Nanobody variants against a Pseudomonas carrier domain protein

A phenylalanine on a helix marked the modelled binding site of the target, a carrier domain-containing protein from Pseudomonas. All structures here were computer models, and every outcome was predicted from them rather than measured.

Target sequence: MDREGIKQRVLDALGIILVDKSPIHDEATFAELVLDKEDVDDLFARLESLFGCRFPGFIRERASLRPEHVSLPMLVDLILLMQQETDSPSRSDEKGSPTGKRRS

Starting nanobody: QLQLQESGPGLVKPSETLSLTCTVSGGSVIRIDIFWSWIRQPPGKGLEWIGHIYIFGLTEYNPSLKNRVTISVDTSKNQFSLKLSSVTAADTAVYYCARIDSDTGEFDSRGQGTLVTVSS

Structure prediction before any mutation:
């Protein structure tokens, strides 16, 4: 799934959670969205279920304690990175290519 | 495997800024599983955590140092850096860059360390 598809699903999840949708915009921070702790937990649970992933504990904690530090673009990019790991083939322990250039 | 190497001046004058760089080789600095960390050991004392940087520029600093510390990442050079402002003789130490597992908080590995002396 590309970045725009991920973004749209994140926005859709926010639309389900928030009664007042007026603060939702592409670059919103969690502070601007006025998410309380239950909303934050609900959002992460929905996204984890939707994308089959686990958000890092540091991000979840930061979203609750310092919501001005966590934003929708950050969340979208994190999902994109985690999907690259889940889409990786069976070469789990091979980090180096013997011949190659690599992207790491 | 991932390897870490510190670089920077070994001598810094009081009141100036200590600036160090850690070069990451054998893998990317962009990791969701690593806190890229700076630690130091003053002469005759134990290890002191300075701070770390995580993905998206998320930082955490030792409260006793936080007003003087900046940690940053340069993804184009695969490096992360430490700046410690307004140094005094108390900042003389061996400085290490290190990787800490972001899930467990356990120390994984570090560079060789570089001595920085604060002296006029």
């Amino acid at each position: 799934m590309d970045r725009e598809g991920i973004k749209q699903r994140v926005l859709d999840a926010l639309g389900i959670i928030l009664v007042d949708k007026s603060p939702i915009h592409d670059e919103a921070t969690f502070a601007e969205l006025v998410l309380d702790k239950e909303d934050v937990d609900d959002l992460f649970a929905r996204l984890e279920s939707l994308f089959g992933c686990r958000f890092p504990g540091f991000i979840r904690e930061r979203a609750s304690l310092r919501p001005e530090h966590v934003s929708l673009p950050m969340l979208v990019d994190l999902i994109l990175l985690m999907q690259q790991e889940t889409d990786s083939p069976s070469r789990s322990d091979e980090k180096g290519s013997p011949t190659g250039k690599r992207r790491s | 495997q991932l390897q870490l190497q510190e670089s920077g001046p070994g001598l810094v004058k009081p009141s100036e800024t200590l600036s160090l760089t850690c070069t990451v080789s054998g893998g990317s600095v962009i990791r969701i599983d690593i806190f890229w960390s700076w630690i130091r050991q003053p002469p005759g004392k134990g290890l002191e955590w300075i701070g770390h940087i995580y993905i998206f520029g998320l930082t955490e600093y030792n409260p006793s140092l936080k007003n003087r510390v900046t940690i940053s990442v340069d993804t184009s050079k695969n490096q992360f850096s430490l700046k410690l402002s307004s140094v005094t003789a108390a900042d003389t130490a061996v400085y290490y860059c290190a990787r800490i597992d972001s899930d467990t908080g356990e120390f994984d590995s570090r560079g060789q360390g570089t001595l920085v002396t604060v002296s006029s």

Residues were numbered sequentially along each chain, not by an antibody scheme. The phenylalanine, target F58, lay against binder F35 in CDR1 and Y54 and L58 in CDR2. Binder Y54 also met target I59, and binder L58 reached target M74. Elsewhere in CDR2, F56 rested on target M74, D77 and L78, I55 touched target L81, and the T59 backbone hydrogen-bonded to target R62.

The first step computed I32V+F56H against the starting design, and the prediction was flat for binding. In CDR1, I32 had only grazed the target, whereas V32 settled against target L78, L81 and M82 in a shifted pose. H56 gave up target L78 but hydrogen-bonded to target D77 and the P73 backbone. Gains and losses may have cancelled, and neither mutation was kept.

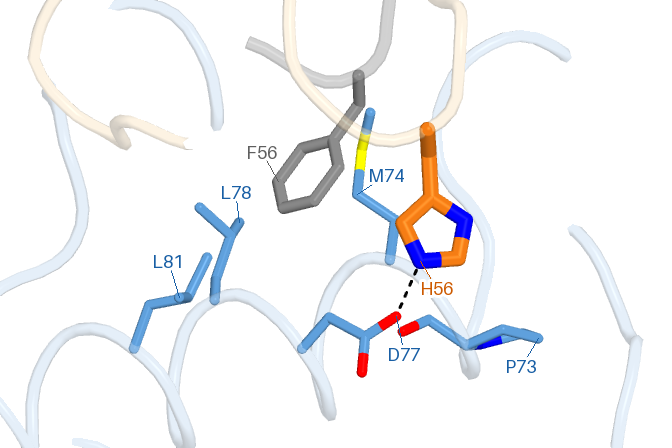
F56H beside target P73, M74, D77, L78 and L81, with the old side chain gray, the new one orange and target residues blue. Dashes in these pictures mark polar contacts in a single prediction; some don't hold up in repeat predictions, and the text doesn't count them.

G27Y+L58M likely made a poorer binder than the best design so far, still the start. G27 in CDR1 had made no lasting contact, while L58 had spanned target F58 and M74. The variant could not be placed reliably, so contacts did not explain the loss.

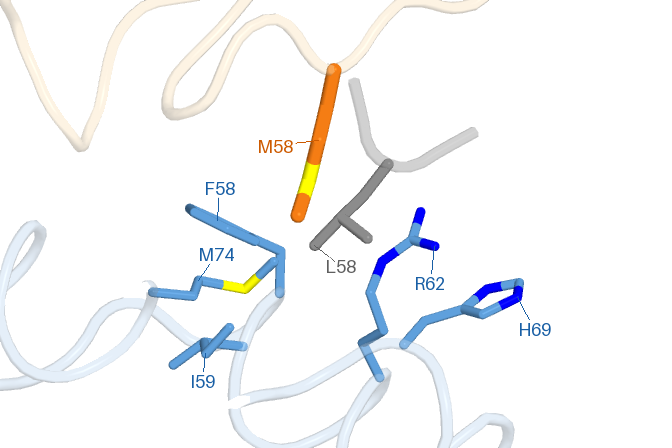
L58M near target F58, H69 and M74.

In the F56M+L58V variant, predicted recognition of the target was far poorer than in the best design so far. No dependable pose emerged. Both original side chains had touched target M74, so removing a ring and shortening its neighbour may have thinned the cover over that methionine.

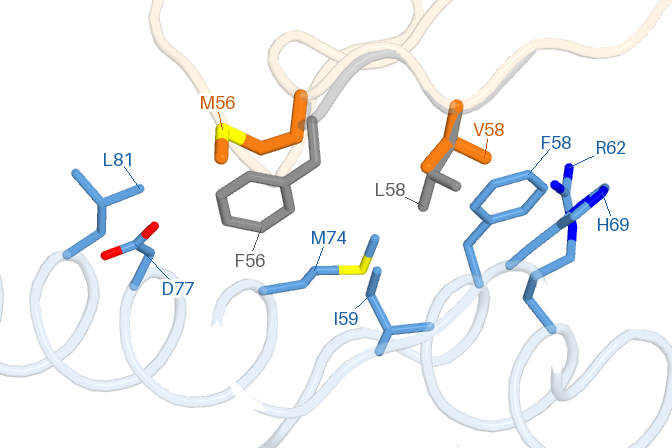
F56M+L58V laid onto the earlier pose, near target F58, M74 and D77.

Predicted binding after F56Y was worse than that of the best design so far. Tyrosine added only a hydroxyl to the ring that had lain on target M74, D77 and L78. The longer, polar tip may have fitted badly, although the pose was too uncertain to show it.

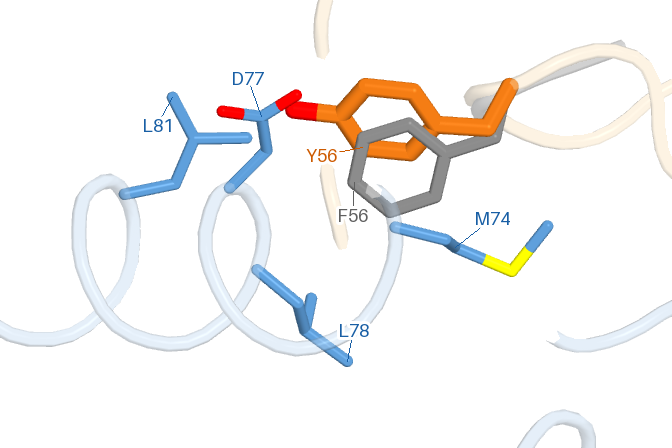
F56Y laid onto the earlier pose, beside target M74, D77, L78 and L81.

Computed against the best design so far, I32L+Y54K was strongly negative for binding. I32 had brushed target L78, M82 and E85, and Y54 had pressed on target F58 and I59. Putting a charge in place of a ring beside those nonpolar residues was a plausible cost, but there was no reliable pose and the mutations were not separated.

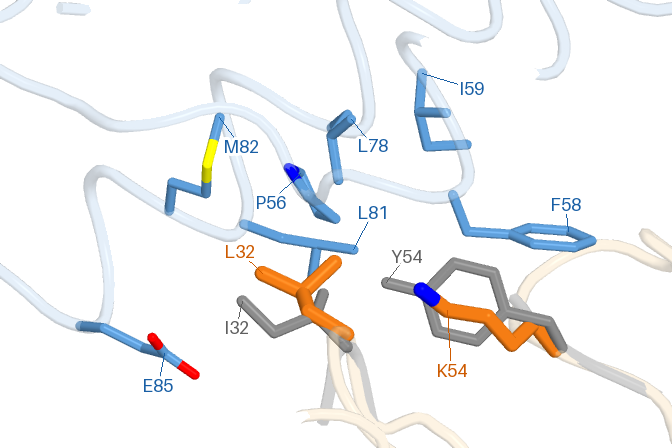
I32L+Y54K laid onto the earlier pose, near target F58, I59, L78 and M82.

H52I+E60W likely gave a far poorer binder than the best design so far. Both CDR2 residues had skimmed target F58, and E60 had also grazed target R62. The variant had no trustworthy placement, leaving it unclear why more hydrophobic side chains failed at this rim.

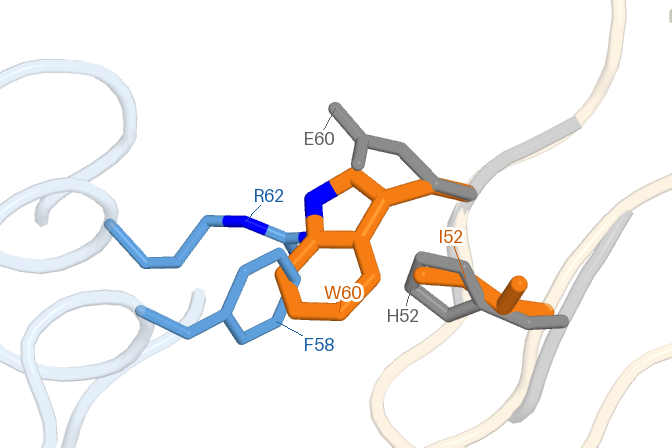
H52I+E60W laid onto the earlier pose, beside target F58 and R62.

In the E60D variant, modelled recognition improved over the best design so far. Where glutamate had hardly touched target R62, aspartate formed a salt bridge with it, and binder I32 closed onto target M82. The charge was unchanged, so the shorter side chain probably positioned its carboxylate better. E60D was carried forward.

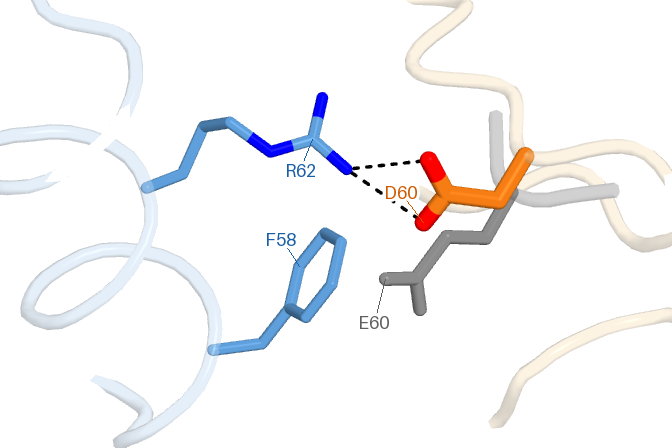
E60D beside target F58 and R62.

Expected binding after S102Q was far worse than that of the best design so far, now the E60D variant. S102 in CDR3 had made no stable contact, while Q102 reached target F58. The pose moved, and although binder Y54 gained a hydrogen bond to target R62, it lost target I59, and binder L58 left target F58. The new contacts apparently displaced more useful packing.

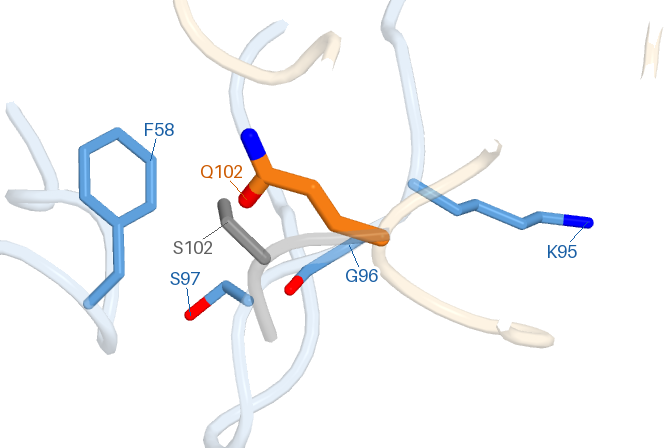
S102Q near target F58, K95, G96 and S97.

The next step computed I32L+F56E against the best design so far, with a strongly negative result for binding. I32 had lain against target P56, L78 and M82, and F56 against target M74, D77, L78 and L81. No credible pose was found, but glutamate would be expected to suit neither that nonpolar patch nor the acidic D77.

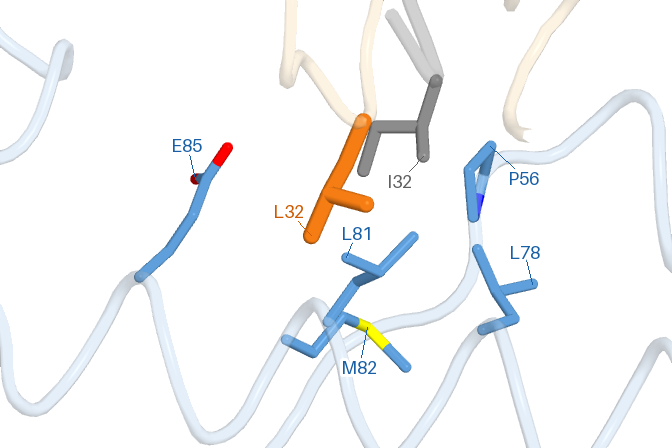
I32L among target P56, L78, L81 and M82.

With F56N+L58Y, the nanobody was likely a much poorer binder than the best design so far. A small amide replaced the ring on the target helix around L78, and a bulky tyrosine replaced the leucine against target F58 and M74. Either could have spoiled the fit, and the pose remained unresolved.

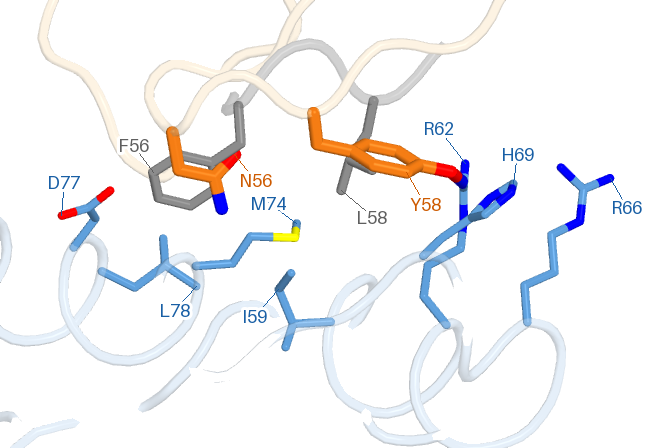
F56N+L58Y near target R62, H69, M74, D77 and L78.

In the F56L variant, predicted recognition was poorer than in the best design so far. Leucine held on to target M74, D77 and L78 but no longer reached L81. Hydrophobic character alone seemed insufficient here, perhaps because a flat ring covered the helix better.

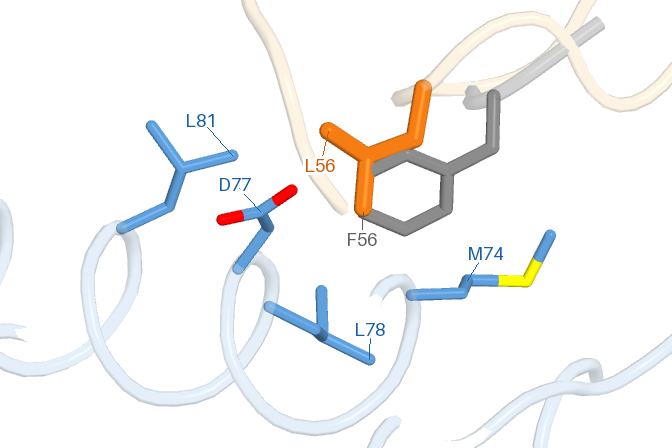
F56L beside target M74, D77, L78 and L81.

Computed binding after I32V+D33R was better than that of the best design so far. V32 kept target L78 and M82 and exchanged target P56 for L81 and E85. Its CDR1 neighbour, previously without a steady partner, now lay on target P56 as R33 and hydrogen-bonded to the target R54 backbone. As the pose shifted, binder R31 formed a salt bridge with target E85, binder D103 bonded to the target G57 backbone, and binder I55 left target L81. Broader engagement by CDR1 probably helped, and the mutations were kept together.

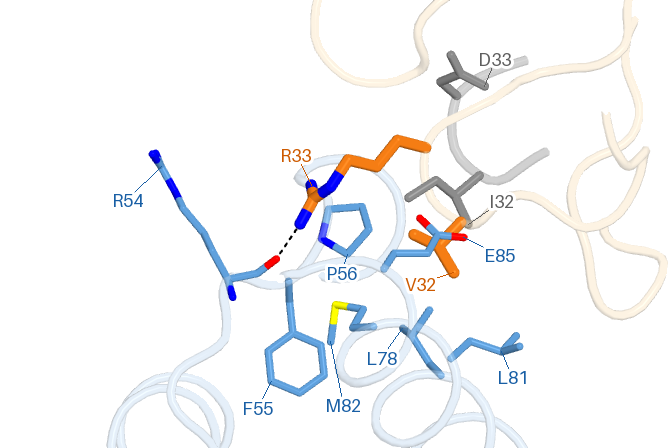
I32V+D33R near target R54, P56, L78, L81, M82 and E85.

Set against this new best design, I30P+F35Y computed as strongly negative for binding. In CDR1, I30 had rested on target L81 and F35 on target F58. In the altered pose, P30 only brushed target E85, Y35 scarcely met F58, and binder L58 lost target M74. A constrained backbone or an added hydroxyl could each have loosened the nonpolar packing.

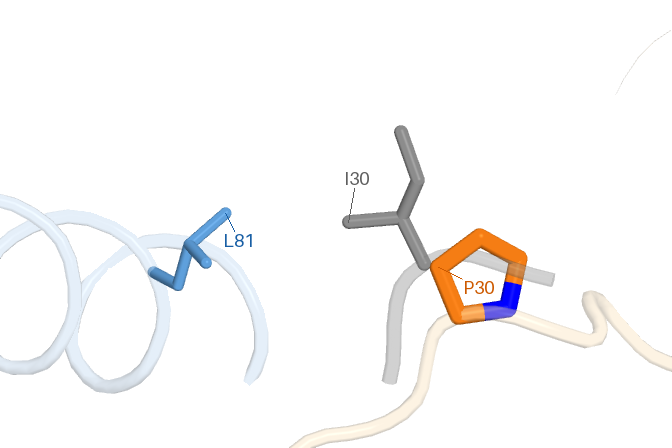
I30P beside target L81.

R33H likely made a poorer binder than the best design so far. Histidine stayed on target P56 but lost the hydrogen bond to the target R54 backbone. Binder V32 also picked up P56, without making up the difference. This suggested that arginine's reach as a hydrogen-bond donor mattered.

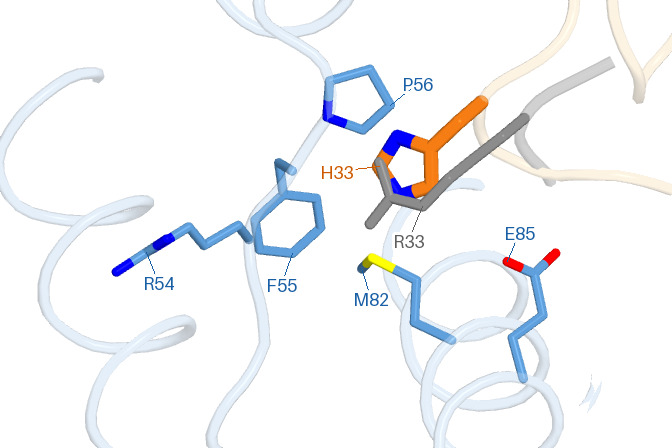
R33H near target R54, F55 and P56.

In the D60N+S109G variant, modelled recognition was poorer than in the best design so far. Neutral N60 lost the salt bridge to target R62, and position 109 in CDR3 had no regular contact before or after. The pose shifted, letting the binder T59 backbone bond to R62 but taking binder R33 off target P56. The missing charge was the simplest explanation, though an indirect effect of glycine remained possible.

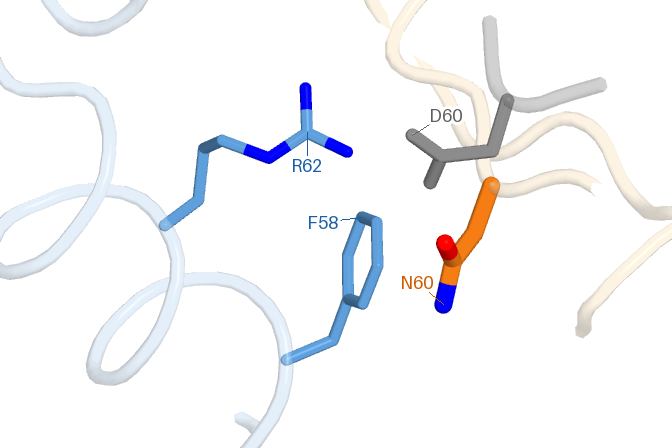
D60N beside target F58 and R62.

Predicted binding after S102V+F107I was better than that of the best design so far. S102 had only skimmed target P56 and F58, whereas V102 nestled against both. Position 107, also in CDR3, had no steady contact in either form. Binder V32, R33 and Y54 gained packing on target P56, R54 and L78 respectively, while binder D103 lost its bond to target G57. Compact, nonpolar valine may have fitted where glutamine had not, but its effect was not isolated. Both mutations were carried forward.

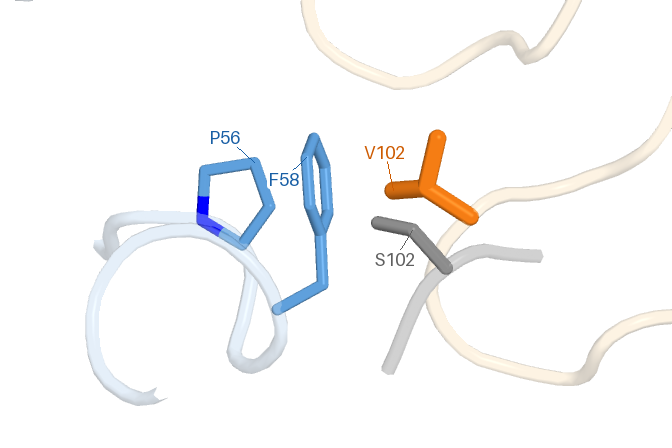
S102V beside target P56 and F58.

Y54R+D108Y, computed against that updated design, was strongly negative for binding. Binder Y54 had covered target F58, I59 and L78, of which arginine retained only F58. In CDR3, D108 had formed a salt bridge with target K95, and tyrosine found no lasting partner. The pose moved and binder F35 left target F58. Lost packing and lost charge pairing probably both contributed.

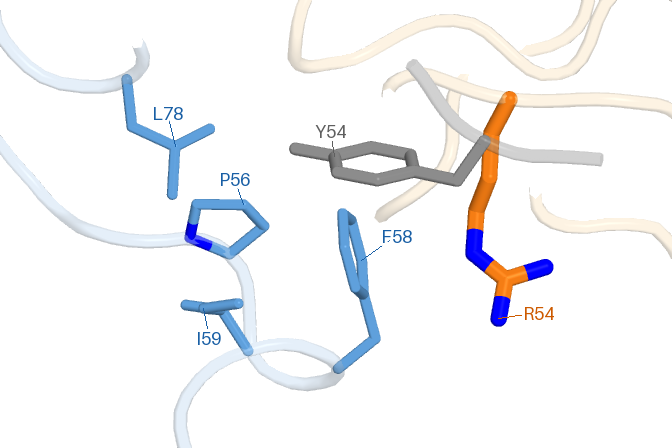
Y54R near target P56, F58, I59 and L78.

R33F+V102S likely gave a poorer binder than the best design so far. F33 lay against target F55, P56 and M82, but its ring could not hydrogen-bond to the target R54 backbone. S102 kept target F58 and lost P56. Binder D103 regained its bond to the target G57 backbone, which apparently did not offset these losses.

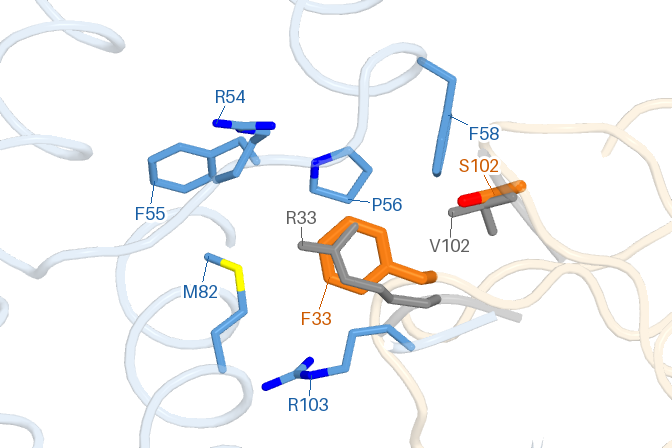
R33F+V102S near target R54, F55, P56, F58 and M82.

In the F35P+F56D variant, predicted recognition was far poorer than in the best design so far. The mutations removed one ring from target F58 and another from target M74, D77 and L78. Proline may have distorted the backbone and aspartate may have repelled D77, but no reliable pose was available to check either idea.

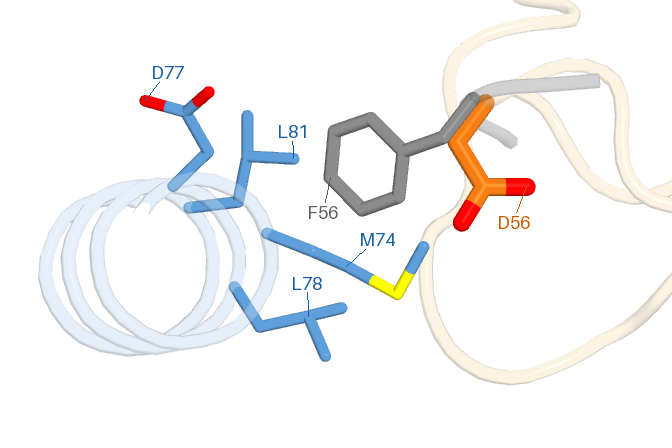
F56D laid onto the earlier pose, beside target M74, D77, L78 and L81.

The best design overall carried I32V+D33R+E60D+S102V+F107I. It ranked far above the start in predicted binding, and its interface was modelled with moderate confidence.

Final sequence: QLQLQESGPGLVKPSETLSLTCTVSGGSVIRVRIFWSWIRQPPGKGLEWIGHIYIFGLTDYNPSLKNRVTISVDTSKNQFSLKLSSVTAADTAVYYCARIDVDTGEIDSRGQGTLVTVSS

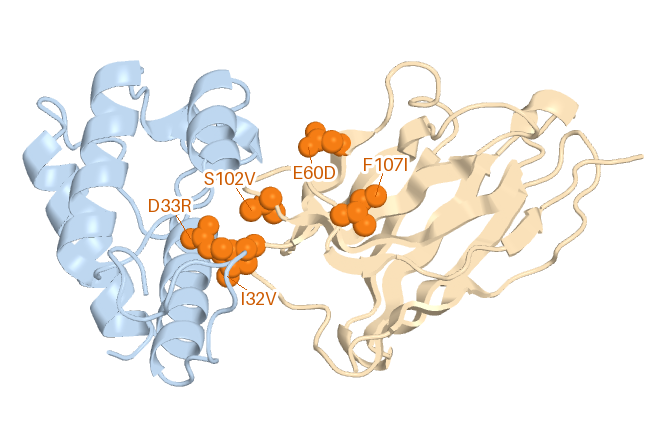
The whole final complex, with the target pale blue, the binder pale orange and side chains that differ from the start as orange spheres.

The predictions favored a nonpolar centre, with binder F35 and Y54 on target F58, binder F56 and L58 around target M74, and binder I30 on target L81. At binder position 56, phenylalanine outranked both leucine and tyrosine, and histidine broke even in its one test, alongside I32V. Small hydrophobic side chains at binder positions 32 and 102 filled in around target P56, although each arrived with a second mutation.

Around that centre, the predictions favored well-placed polar partners: a short acid at binder position 60 for target R62, and arginine at 33 for the target R54 backbone, despite the like charge nearby. Binder R31, D103 and D108 added salt bridges to target E85, R54 and K95, none tested alone. The changes to avoid were glutamine at binder position 102 and, on the evidence of paired mutations only, a charge at 54 or 56, proline at 30 or 35, and loss of the acid at 60 or 108.